# A VH/VL antibody on the proline-rich loop of a phage zinc finger protein

The residue that stands out at this site is a lysine: it comes directly after a run of closely spaced prolines, putting a positive charge at the end of a stiff, greasy loop. The target is a DNA-binding phage zinc finger domain-containing protein, and the sequence below may be only one domain of it. The binder is an antibody Fv. Every structure and every outcome described here was computed, not measured.

Target sequence: MADTETEPQDYARGAQWHAKQARARKEWKRLRELANTVPCPLPPKGCGMTAGQTCVTRFTGEKPTRLKNLPAHPSRIALAEKVNQL

Starting design, VH then VL: VH: EVQLVQSGAEVKKPGDSLKISCKGSGYNVTDSDIGWVRQKPGKGLEWMGIIDFKDGDTRYSPSSLGQVSISVDKSISTAYLQWSSLKASDTAMYYCARTKESVTEERATSYLDYWGQGTLVTVSS VL: QSVLTQPPSVSAAPGQKVTISCSGSNSKKPIYYASWYQQLPETAPKLLIYENSKRHSGIPDRFSGSKSGTSATLGITGLQTGDEADYYCGTWDYNLSAFVFGTGTKVTVL

Here is the predicted structure of the unmutated complex.
Amino acid sequence: MADTETEPQDYARGAQWHAKQARARKEWKRLRELANTVPCPLPPKGCGMTAGQTCVTRFTGEKPTRLKNLPAHPSRIALAEKVNQL
Amino acid sequence: EVQLVQSGAEVKKPGDSLKISCKGSGYNVTDSDIGWVRQKPGKGLEWMGIIDFKDGDTRYSPSSLGQVSISVDKSISTAYLQWSSLKASDTAMYYCARTKESVTEERATSYLDYWGQGTLVTVSS
Amino acid sequence: QSVLTQPPSVSAAPGQKVTISCSGSNSKKPIYYASWYQQLPETAPKLLIYENSKRHSGIPDRFSGSKSGTSATLGITGLQTGDEADYYCGTWDYNLSAFVFGTGTKVTVL
């Protein structure tokens, strides 16, 4: 095994992957913080959570839980962008 | 001017299927939601559910969930309310209504600003 | 199932004022924003008031709305025979994630 075990190409791929993950986490936080500046639209468009409160799964007869797969409902993000003139 | 025009009265038997319609005009139908409201003979108004015209997403009242189906056809600006198997207790006047949403600093709210003329559904043996 | 309670009926002579209350099933479920609907005999409901106190287009100012904590109120001044109808409040119930109507109030003009 060579002393230069990782080719420059392999280091660049690893660094790009870590940088991409860091950007994704920052964007997630930014979107959640932005969305929480406004109330979420009512079902079916969103979840109806008040401003300052994080989105929950839309009520379908099951107990709502904190939204995990998205930082907020897309309709809430769109509303926040409009209100904040972004 | 905003108008919601519903299909005509229906006389049905228990077990029949039925699909009634509500056609919107005078506004961009994708900018508003359509709600359905039931009024049984001599009774008050009962909200059944709502549909987002843009993507077809629905929200049903607890009593309507699993009992009816709400759908849209965007190409003809029409919302539908549908039963697979009618019961005598489904006898009622059915209204569609355009649903508007207002957003305050704290919460979103809704109201039903324009109503269809109603569709009388009579289910008897 | 959540319901908004209204008095079953109110009555007054022409020219007088009536008020109609609308309250949730208990004091821990406040009405945040109410809307009010008029249903004339054998007709579809019509929006009168939204967001507690805003009149819908074409609604005369003798119809007014207000809210206090757990309840909302519709006022009709200068009562006319044409006001004889059923009146419903409505609000979004955030616990049910559903819209709910009040039990309805019949207004009779004496």

Numbering simply counts along each chain. In the starting model, VH Asp33 (CDR-H1) and VH Asp52 (CDR-H2) formed salt bridges with that lysine, target Lys45. VH Asp57 and VH Arg59 packed on target Pro44 and Pro43. In CDR-H3, VH Glu101 and VH Ala108 covered target Pro41 and Leu42, VH Val103 met target Pro39 and Leu79, and VH Arg107 lay on target Thr50. VL Trp92 packed on target Leu42 and Pro43. This design was the first reference.

## 1. Step 1: VH positions 106 and 108

The mutations were glutamate 106 to glycine and alanine 108 to proline, both in CDR-H3. Together they were predicted to impair binding, so the starting design stayed the reference. Glu106 had paired backbone to backbone with target Ala51, and Ala108 had packed on target Pro41 and Leu42. The variant's model was too unsettled to show what replaced those contacts. Glycine loosens a backbone and proline restricts it, so the loop's shape may have suffered, but the two effects cannot be separated.

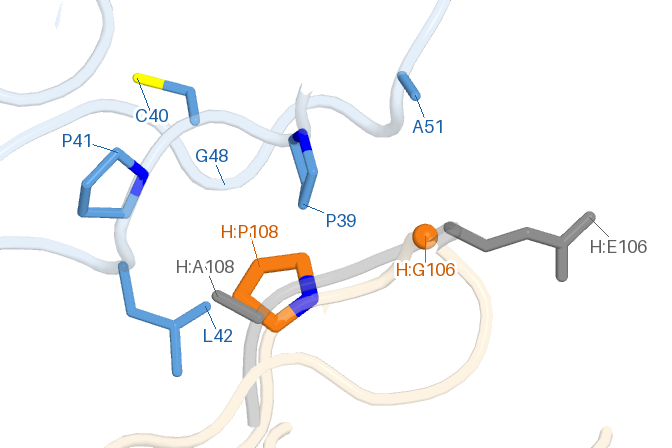
VH alanine 108 to proline and glutamate 106 to glycine, with the old side chains in gray, the new ones in orange and target residues, including Pro41, Leu42 and Ala51, in blue. Each close-up shows one of several predicted models, with close polar atoms joined by dashes; the text goes by what most predictions agree on, which may be fewer bonds.

## 2. Step 2: VH positions 59 and 106

With arginine 59 to tyrosine (CDR-H2) and glutamate 106 to glutamine (CDR-H3), predicted affinity increased, and this pair became the reference. Arg59 had packed only on target Pro43, whereas Tyr59 reached Pro43, Pro44, Arg58 and Phe59. Gln106 kept the backbone pairing with target Ala51. An aromatic ring plausibly suits a surface of prolines and phenylalanine better than a charged chain does, although the gain belongs to the pair.

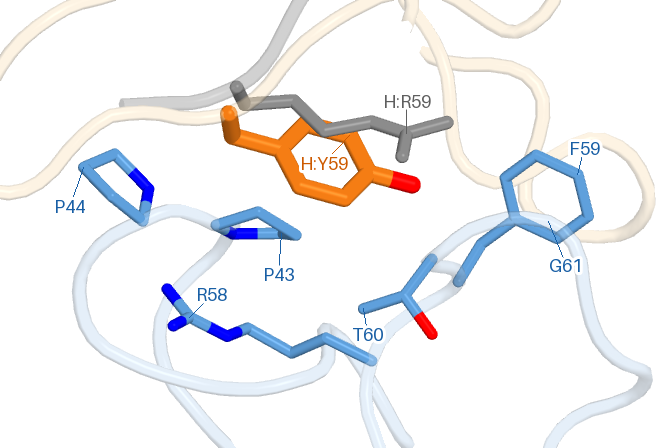
VH arginine 59 to tyrosine beside target Pro43, Pro44, Arg58 and Phe59.

## 3. Step 3: VH position 103

Valine 103 to tyrosine, a single mutation in CDR-H3, improved the modelled interface and was carried forward into the reference. Val103 had packed on target Pro39 and Leu79; Tyr103 packed on Pro41 and Leu79. Nearby, the backbone of VH Gln106 gained a hydrogen bond to target Thr50, and the side chain of VH Arg107 gained one to the backbone of target Gly48. Light packing by VH Ile50 and VH Pro62 was lost. The likely reason is that tyrosine offers a broader nonpolar face than valine.

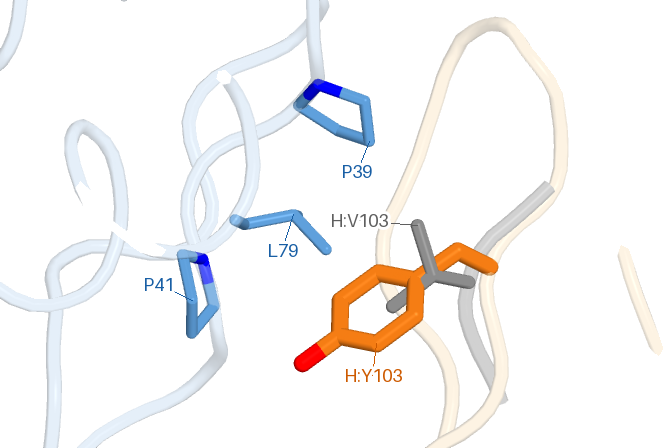
VH valine 103 to tyrosine beside target Pro39, Pro41 and Leu79.

## 4. Step 4: VH positions 50 and 107

Isoleucine 50 to phenylalanine (CDR-H2) and arginine 107 to isoleucine (CDR-H3) gave a variant that ranked far lower in the predictions, and the reference did not change. Phe50 touched target Pro43 and Pro44 as lightly as Ile50 had. Arg107 had bonded to the backbone of target Gly48 and packed on target Thr50, while Ile107 made only slight contact with Pro39 and Thr50. An isoleucine side chain cannot form hydrogen bonds, which may explain part of the drop, but the pair was not split.

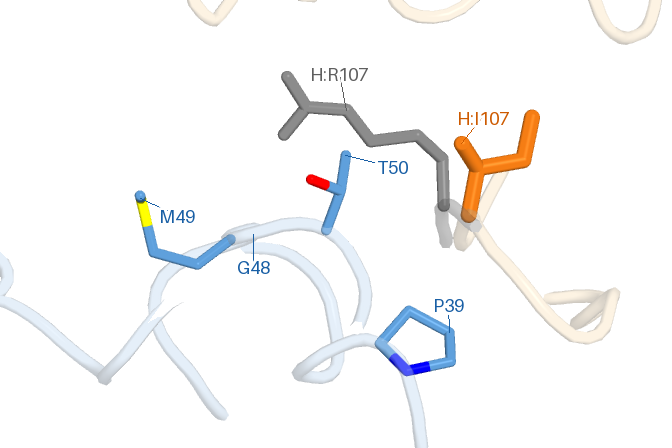
VH arginine 107 to isoleucine beside target Pro39, Gly48, Met49 and Thr50.

## 5. Step 5: VH positions 33 and 108

Aspartate 33 to lysine (CDR-H1) was combined with alanine 108 to glutamate (CDR-H3). Predicted binding was greatly reduced, and the reference stood. Asp33 had formed a salt bridge with target Lys45, and Ala108 had sat against target Pro41 and Leu42. No dependable contacts could be read for the replacements. Lysine facing lysine should repel, and glutamate puts a charge against a nonpolar patch; either could have contributed.

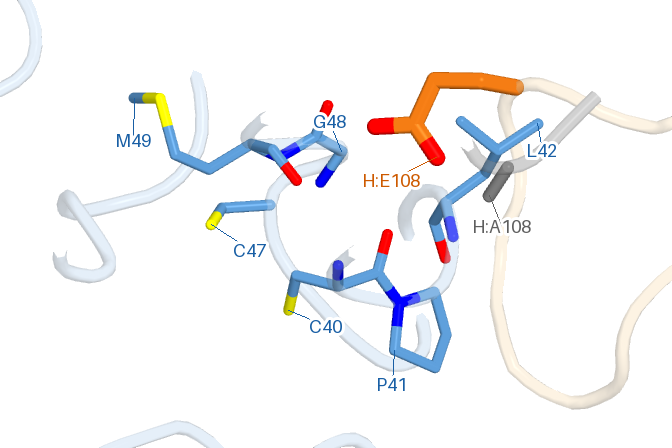
VH alanine 108 to glutamate, with the variant laid onto the earlier design's pose, near target Pro41 and Leu42.

## 6. Step 6: VH position 105

Glutamate 105 to arginine, alone in CDR-H3, left predicted binding essentially unchanged, so the reference was kept. Glu105 had only grazed target Pro39 and Ala51, and Arg105 did much the same, adding a light touch on Thr37. The hydrogen bonds from VH Gln106 to target Thr50 and from VH Arg107 to target Gly48 disappeared from the model, yet the ranking held. A side chain at the rim can probably change charge at little cost.

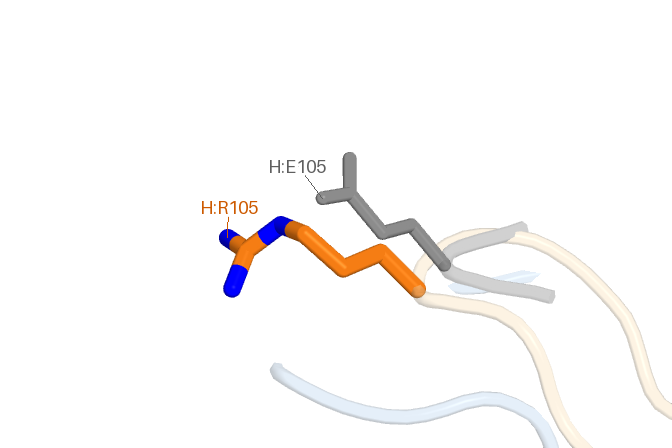
VH glutamate 105 to arginine, with no target residue close enough to be drawn.

## 7. Step 7: VH positions 50 and 59

Here isoleucine 50 to tyrosine and tyrosine 59 to phenylalanine were made together in CDR-H2. The modelled interface deteriorated badly, and the reference was retained. Tyr50 gained a side-chain hydrogen bond to the backbone of target Pro43. Phe59 still packed on target Pro43 and Pro44 but no longer on Phe59 of the target, and the salt bridge between VH Asp57 and target Arg58 was gone. The larger residue at 50 may have disturbed its surroundings, though the contacts alone do not account for so large a fall.

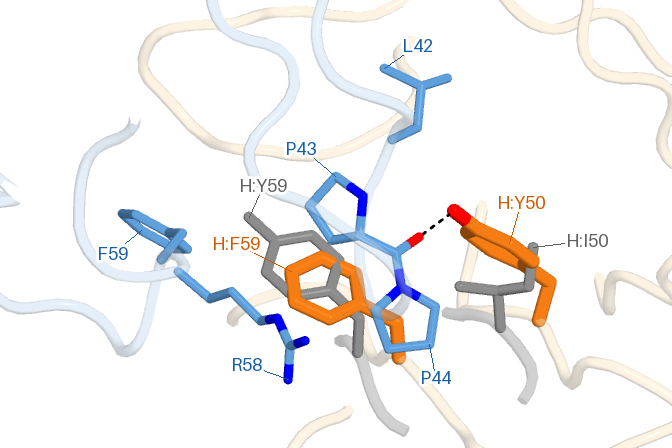
VH tyrosine 59 to phenylalanine and isoleucine 50 to tyrosine beside target Pro43, Pro44, Arg58 and Phe59.

## 8. Step 8: VH positions 57 and 103

Aspartate 57 to tyrosine (CDR-H2) and tyrosine 103 to tryptophan (CDR-H3) were predicted to impair binding severely; the reference was unchanged. Asp57 had packed on target Pro44 and paired with target Arg58, while Tyr103 had covered target Pro41 and Leu79. The new model gave no reliable view of either replacement. Losing a negative charge near an arginine, or fitting the bulkier tryptophan, could be to blame, and nothing here separates them.

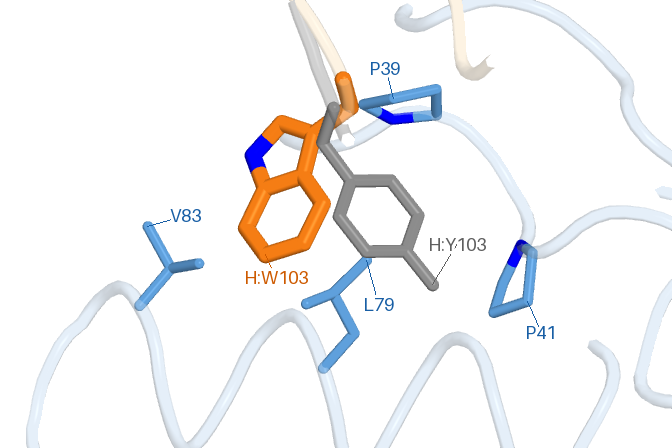
VH tyrosine 103 to tryptophan beside target Pro39, Pro41, Leu79 and Val83.

## 9. Step 9: VH positions 103 and 105

Tyrosine 103 to aspartate and glutamate 105 to aspartate, both in CDR-H3, produced a variant with far lower predicted affinity, and the reference held. Tyr103 had packed on target Pro41 and Leu79; Glu105 had barely met the target. The contacts of the two aspartates could not be trusted. A small, charged side chain is a poor match for proline and leucine, so position 103 is the likelier culprit, especially as 105 had tolerated arginine.

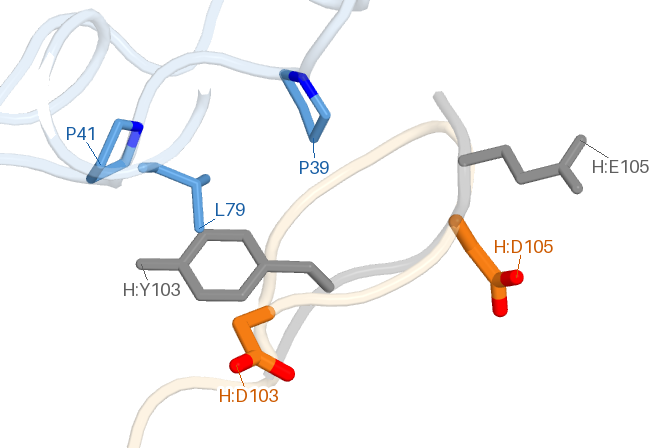
VH tyrosine 103 to aspartate and glutamate 105 to aspartate beside target Pro39, Pro41 and Leu79.

## 10. Step 10: VH position 59 and VL position 94

VH tyrosine 59 to arginine was paired with VL tyrosine 94 to arginine (CDR-L3). Predicted binding was reduced, so the reference stayed. VH Arg59 kept its packing on target Pro43 and Phe59 but lost Pro44. VL Arg94 made only faint contact with target Gly48, Met49 and Thr50, much as VL Tyr94 had with Leu42 and Gly48. VH Ala108 also lost its packing on target Pro41. Giving up the aromatic ring at 59 offers a reasonable explanation, consistent with step 2.

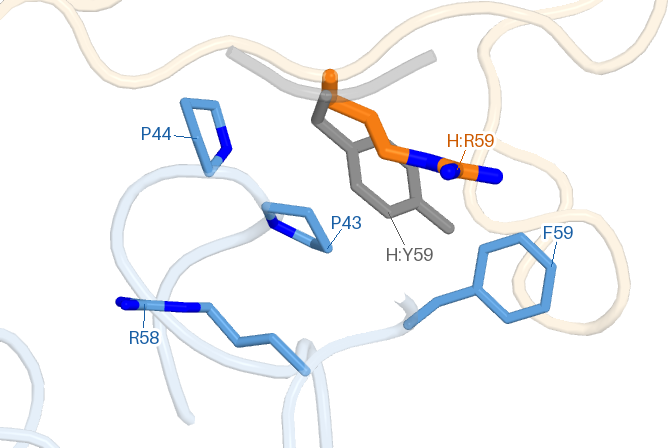
VH tyrosine 59 to arginine beside target Pro43, Pro44, Arg58 and Phe59.

## 11. Step 11: VH positions 33 and 50

The mutations were aspartate 33 to glycine (CDR-H1) and isoleucine 50 to methionine (CDR-H2). This variant ranked far lower by prediction, and the reference carried on as before. Asp33 had held target Lys45 through a salt bridge, while Ile50 had lightly touched target Pro43 and Pro44. The model did not place the new residues reliably. Glycine removes the charge and methionine is more flexible than isoleucine, but the pair leaves open which mattered.

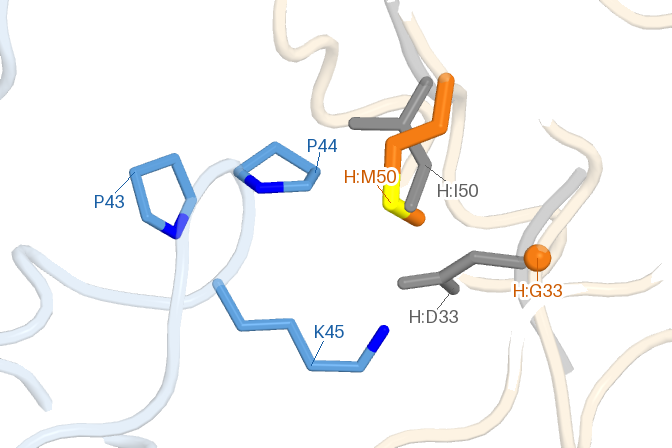
VH aspartate 33 to glycine and isoleucine 50 to methionine, with the variant laid onto the earlier design's pose, near target Pro43, Pro44 and Lys45.

## 12. Step 12: VH positions 33 and 55

Aspartate 33 to glycine returned, this time with aspartate 55 to tyrosine (CDR-H2). The pair was predicted to improve binding and became the reference. Neither Gly33 nor Tyr55 held a steady contact with the target, and the salt bridges to target Lys45 and Arg58 were lost. In exchange, VH Ile50 packed on target Pro44, and VH Tyr59 spread onto target Arg58 and Thr60. Better packing may have outweighed the lost charge pairs; what Tyr55 contributed is not visible in the contacts.

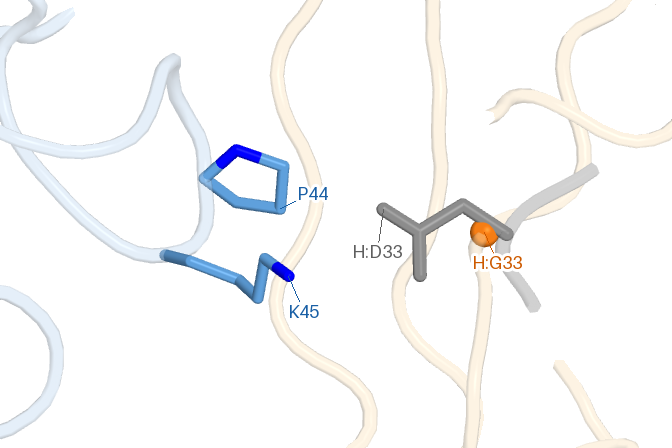
VH aspartate 33 to glycine near target Pro44 and Lys45.

## 13. Step 13: VH position 51

Isoleucine 51 to threonine, a lone mutation in CDR-H2, lowered predicted affinity, and the reference was kept. Neither residue touched the target steadily. VH Asp52 gained packing on target Pro44, while VH Tyr59 lost target Thr60. Threonine is more polar than isoleucine and may support the loop less well from within VH, but the contacts do not settle the matter.

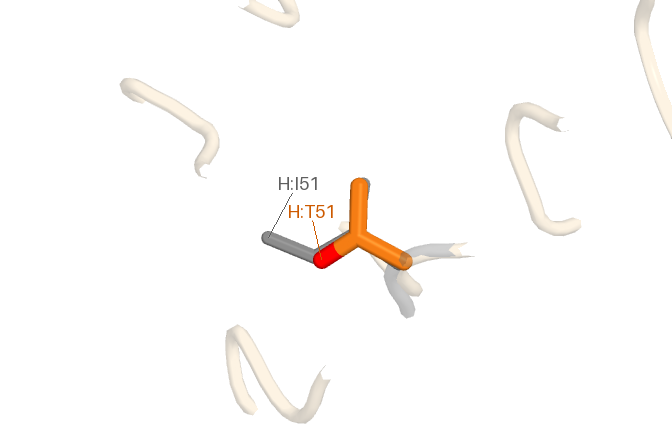
VH isoleucine 51 to threonine, with no target residue close enough to be drawn.

## 14. Step 14: VH positions 51 and 105

Isoleucine 51 to threonine was tried again, now with glutamate 105 to arginine. The modelled interface deteriorated, leaving the reference in place. Arg105 brushed target Pro39 and Ala51 just as Glu105 had. Around target Thr60, packing by VH Tyr59 and VH Pro62 was lost, as was a hydrogen bond from the backbone of VH Tyr60. Since threonine 51 had ranked lower alone, it probably accounts for much of this result too.

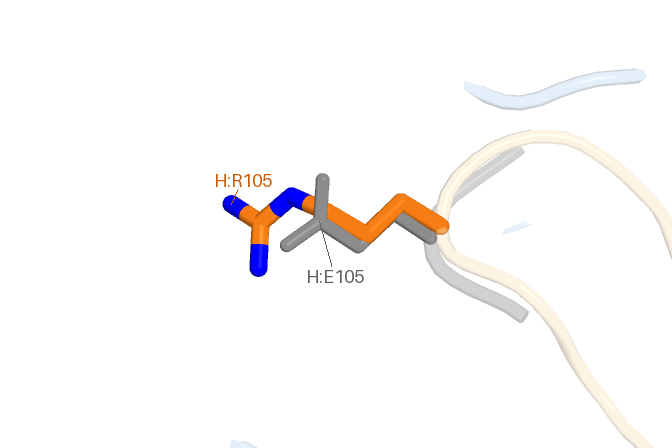
VH glutamate 105 to arginine, with no target residue close enough to be drawn.

## 15. Step 15: VH position 101 and VL position 94

VH glutamate 101 to leucine (CDR-H3) and VL tyrosine 94 to arginine (CDR-L3) sharply reduced predicted binding, and the reference remained. The side chain of VH Glu101 had bonded to the backbone of target Leu42 and packed on that residue; VL Tyr94 had made only slight contact. The replacements' contacts were unclear. Leucine lacks the carboxylate behind that hydrogen bond, which makes 101 the stronger suspect without proving it.

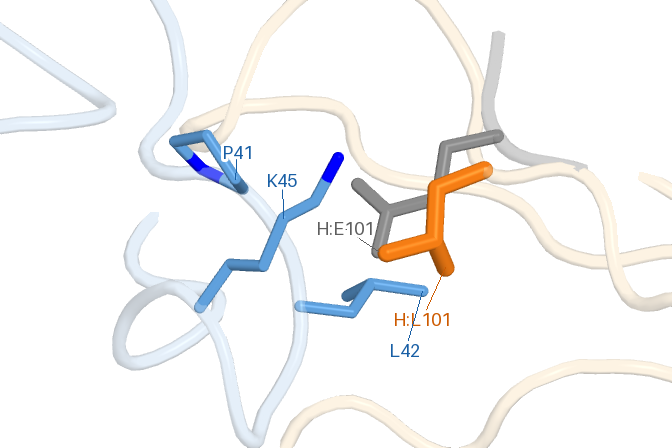
VH glutamate 101 to leucine, with the variant laid onto the earlier design's pose, near target Pro41, Leu42 and Lys45.

## 16. Step 16: VH positions 55 and 59

Tyrosine 55 to phenylalanine and tyrosine 59 to arginine, both in CDR-H2, were predicted to impair binding strongly. The reference was unaffected. Tyr55 had no steady target contact, whereas Tyr59 packed on target Pro43, Pro44, Arg58, Phe59 and Thr60. The variant's own contacts were not readable. Arginine would put a positive charge near target Arg58 and remove the ring, a plausible cause given the earlier results at 59.

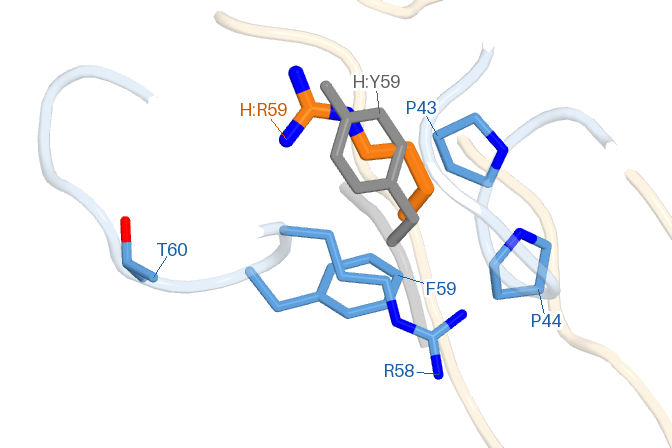
VH tyrosine 59 to arginine beside target Pro43, Pro44, Arg58, Phe59 and Thr60.

## 17. Step 17: VH positions 59 and 101

Tyrosine 59 to methionine (CDR-H2) with glutamate 101 to tyrosine (CDR-H3) ranked far lower in the predictions, and the reference stayed. Two established contacts were at stake: the broad packing of VH Tyr59 and the hydrogen bond from VH Glu101 to the backbone of target Leu42. Neither replacement could be placed with assurance. Methionine is greasy but not aromatic, and tyrosine is bulkier than glutamate and lacks its carboxylate, so either change may have hurt.

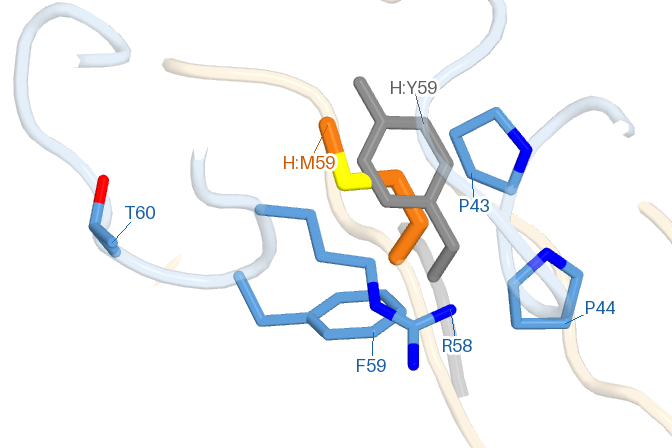
VH tyrosine 59 to methionine beside target Pro43, Pro44, Arg58, Phe59 and Thr60.

## 18. Step 18: VH position 103

Tyrosine 103 to isoleucine, made alone, decreased predicted affinity, so the reference was not replaced. Ile103 kept the packing on target Pro39 and Leu79 but lost Pro41, and VH Tyr59 lost its contact with target Arg58. Isoleucine is nonpolar but has no flat ring, which probably leaves less of the proline surface covered; valine at this position had also ranked below tyrosine.

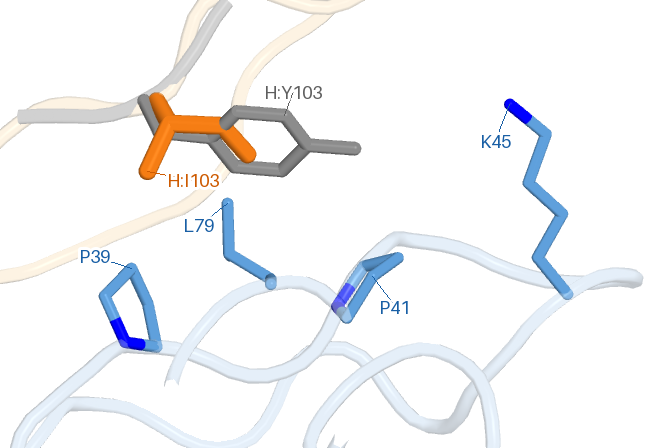
VH tyrosine 103 to isoleucine beside target Pro39, Pro41, Lys45 and Leu79.

## The best design

The overall best was the step 12 design, with VH Gly33, Tyr55, Tyr59, Tyr103 and Gln106. It was predicted to bind far better than the starting design, and its modelled interface carried moderate confidence.

Final design, VH then VL: VH: EVQLVQSGAEVKKPGDSLKISCKGSGYNVTDSGIGWVRQKPGKGLEWMGIIDFKYGDTYYSPSSLGQVSISVDKSISTAYLQWSSLKASDTAMYYCARTKESYTEQRATSYLDYWGQGTLVTVSS VL: QSVLTQPPSVSAAPGQKVTISCSGSNSKKPIYYASWYQQLPETAPKLLIYENSKRHSGIPDRFSGSKSGTSATLGITGLQTGDEADYYCGTWDYNLSAFVFGTGTKVTVL

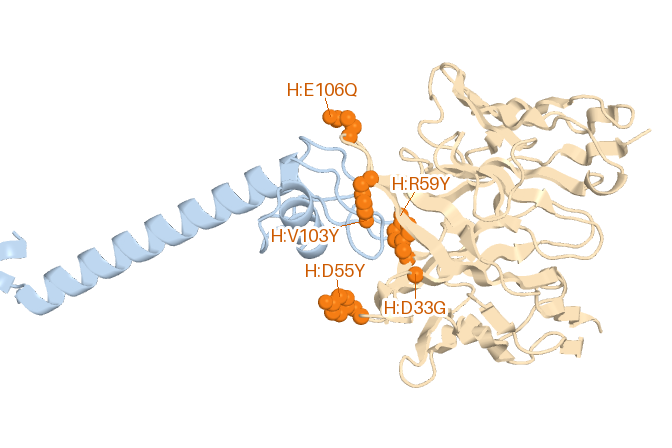
The whole final complex, with the target in pale blue, the binder in pale orange and the side chains that differ from the start as orange spheres.

## What this target wants from a binder

The predictions favor aromatic packing on the proline-rich loop. VH 103 gives the clearest lesson: tyrosine ranked above both valine and isoleucine in single mutations, while aspartate and tryptophan fell far behind in pairs. At VH 59, tyrosine is favored across target Pro43 to Thr60; arginine, phenylalanine and methionine all ranked lower, though always alongside another mutation.

Between these two, the predictions favor keeping VH Glu101 for the backbone of target Leu42 and a small, uncharged Ala108 against target Pro41 and Leu42. VH Ile50 is also best left alone, since phenylalanine, tyrosine and methionine all came with large losses. Evidence at these three positions comes only from pairs. VH Ile51 matters without touching the target, as threonine alone ranked lower.

Target Lys45 looks tempting for a salt bridge, yet the best design gave up both of its own. An acid there seems dispensable, although a lysine at VH 33 appeared in a variant that fared far worse. VH 105, at the rim, tolerated a reversal of charge. VL Trp92 and VL Ser97 also contact the target in the final model, on Leu42 and Pro43 and on Arg58 respectively, but neither was varied, so their importance remains open.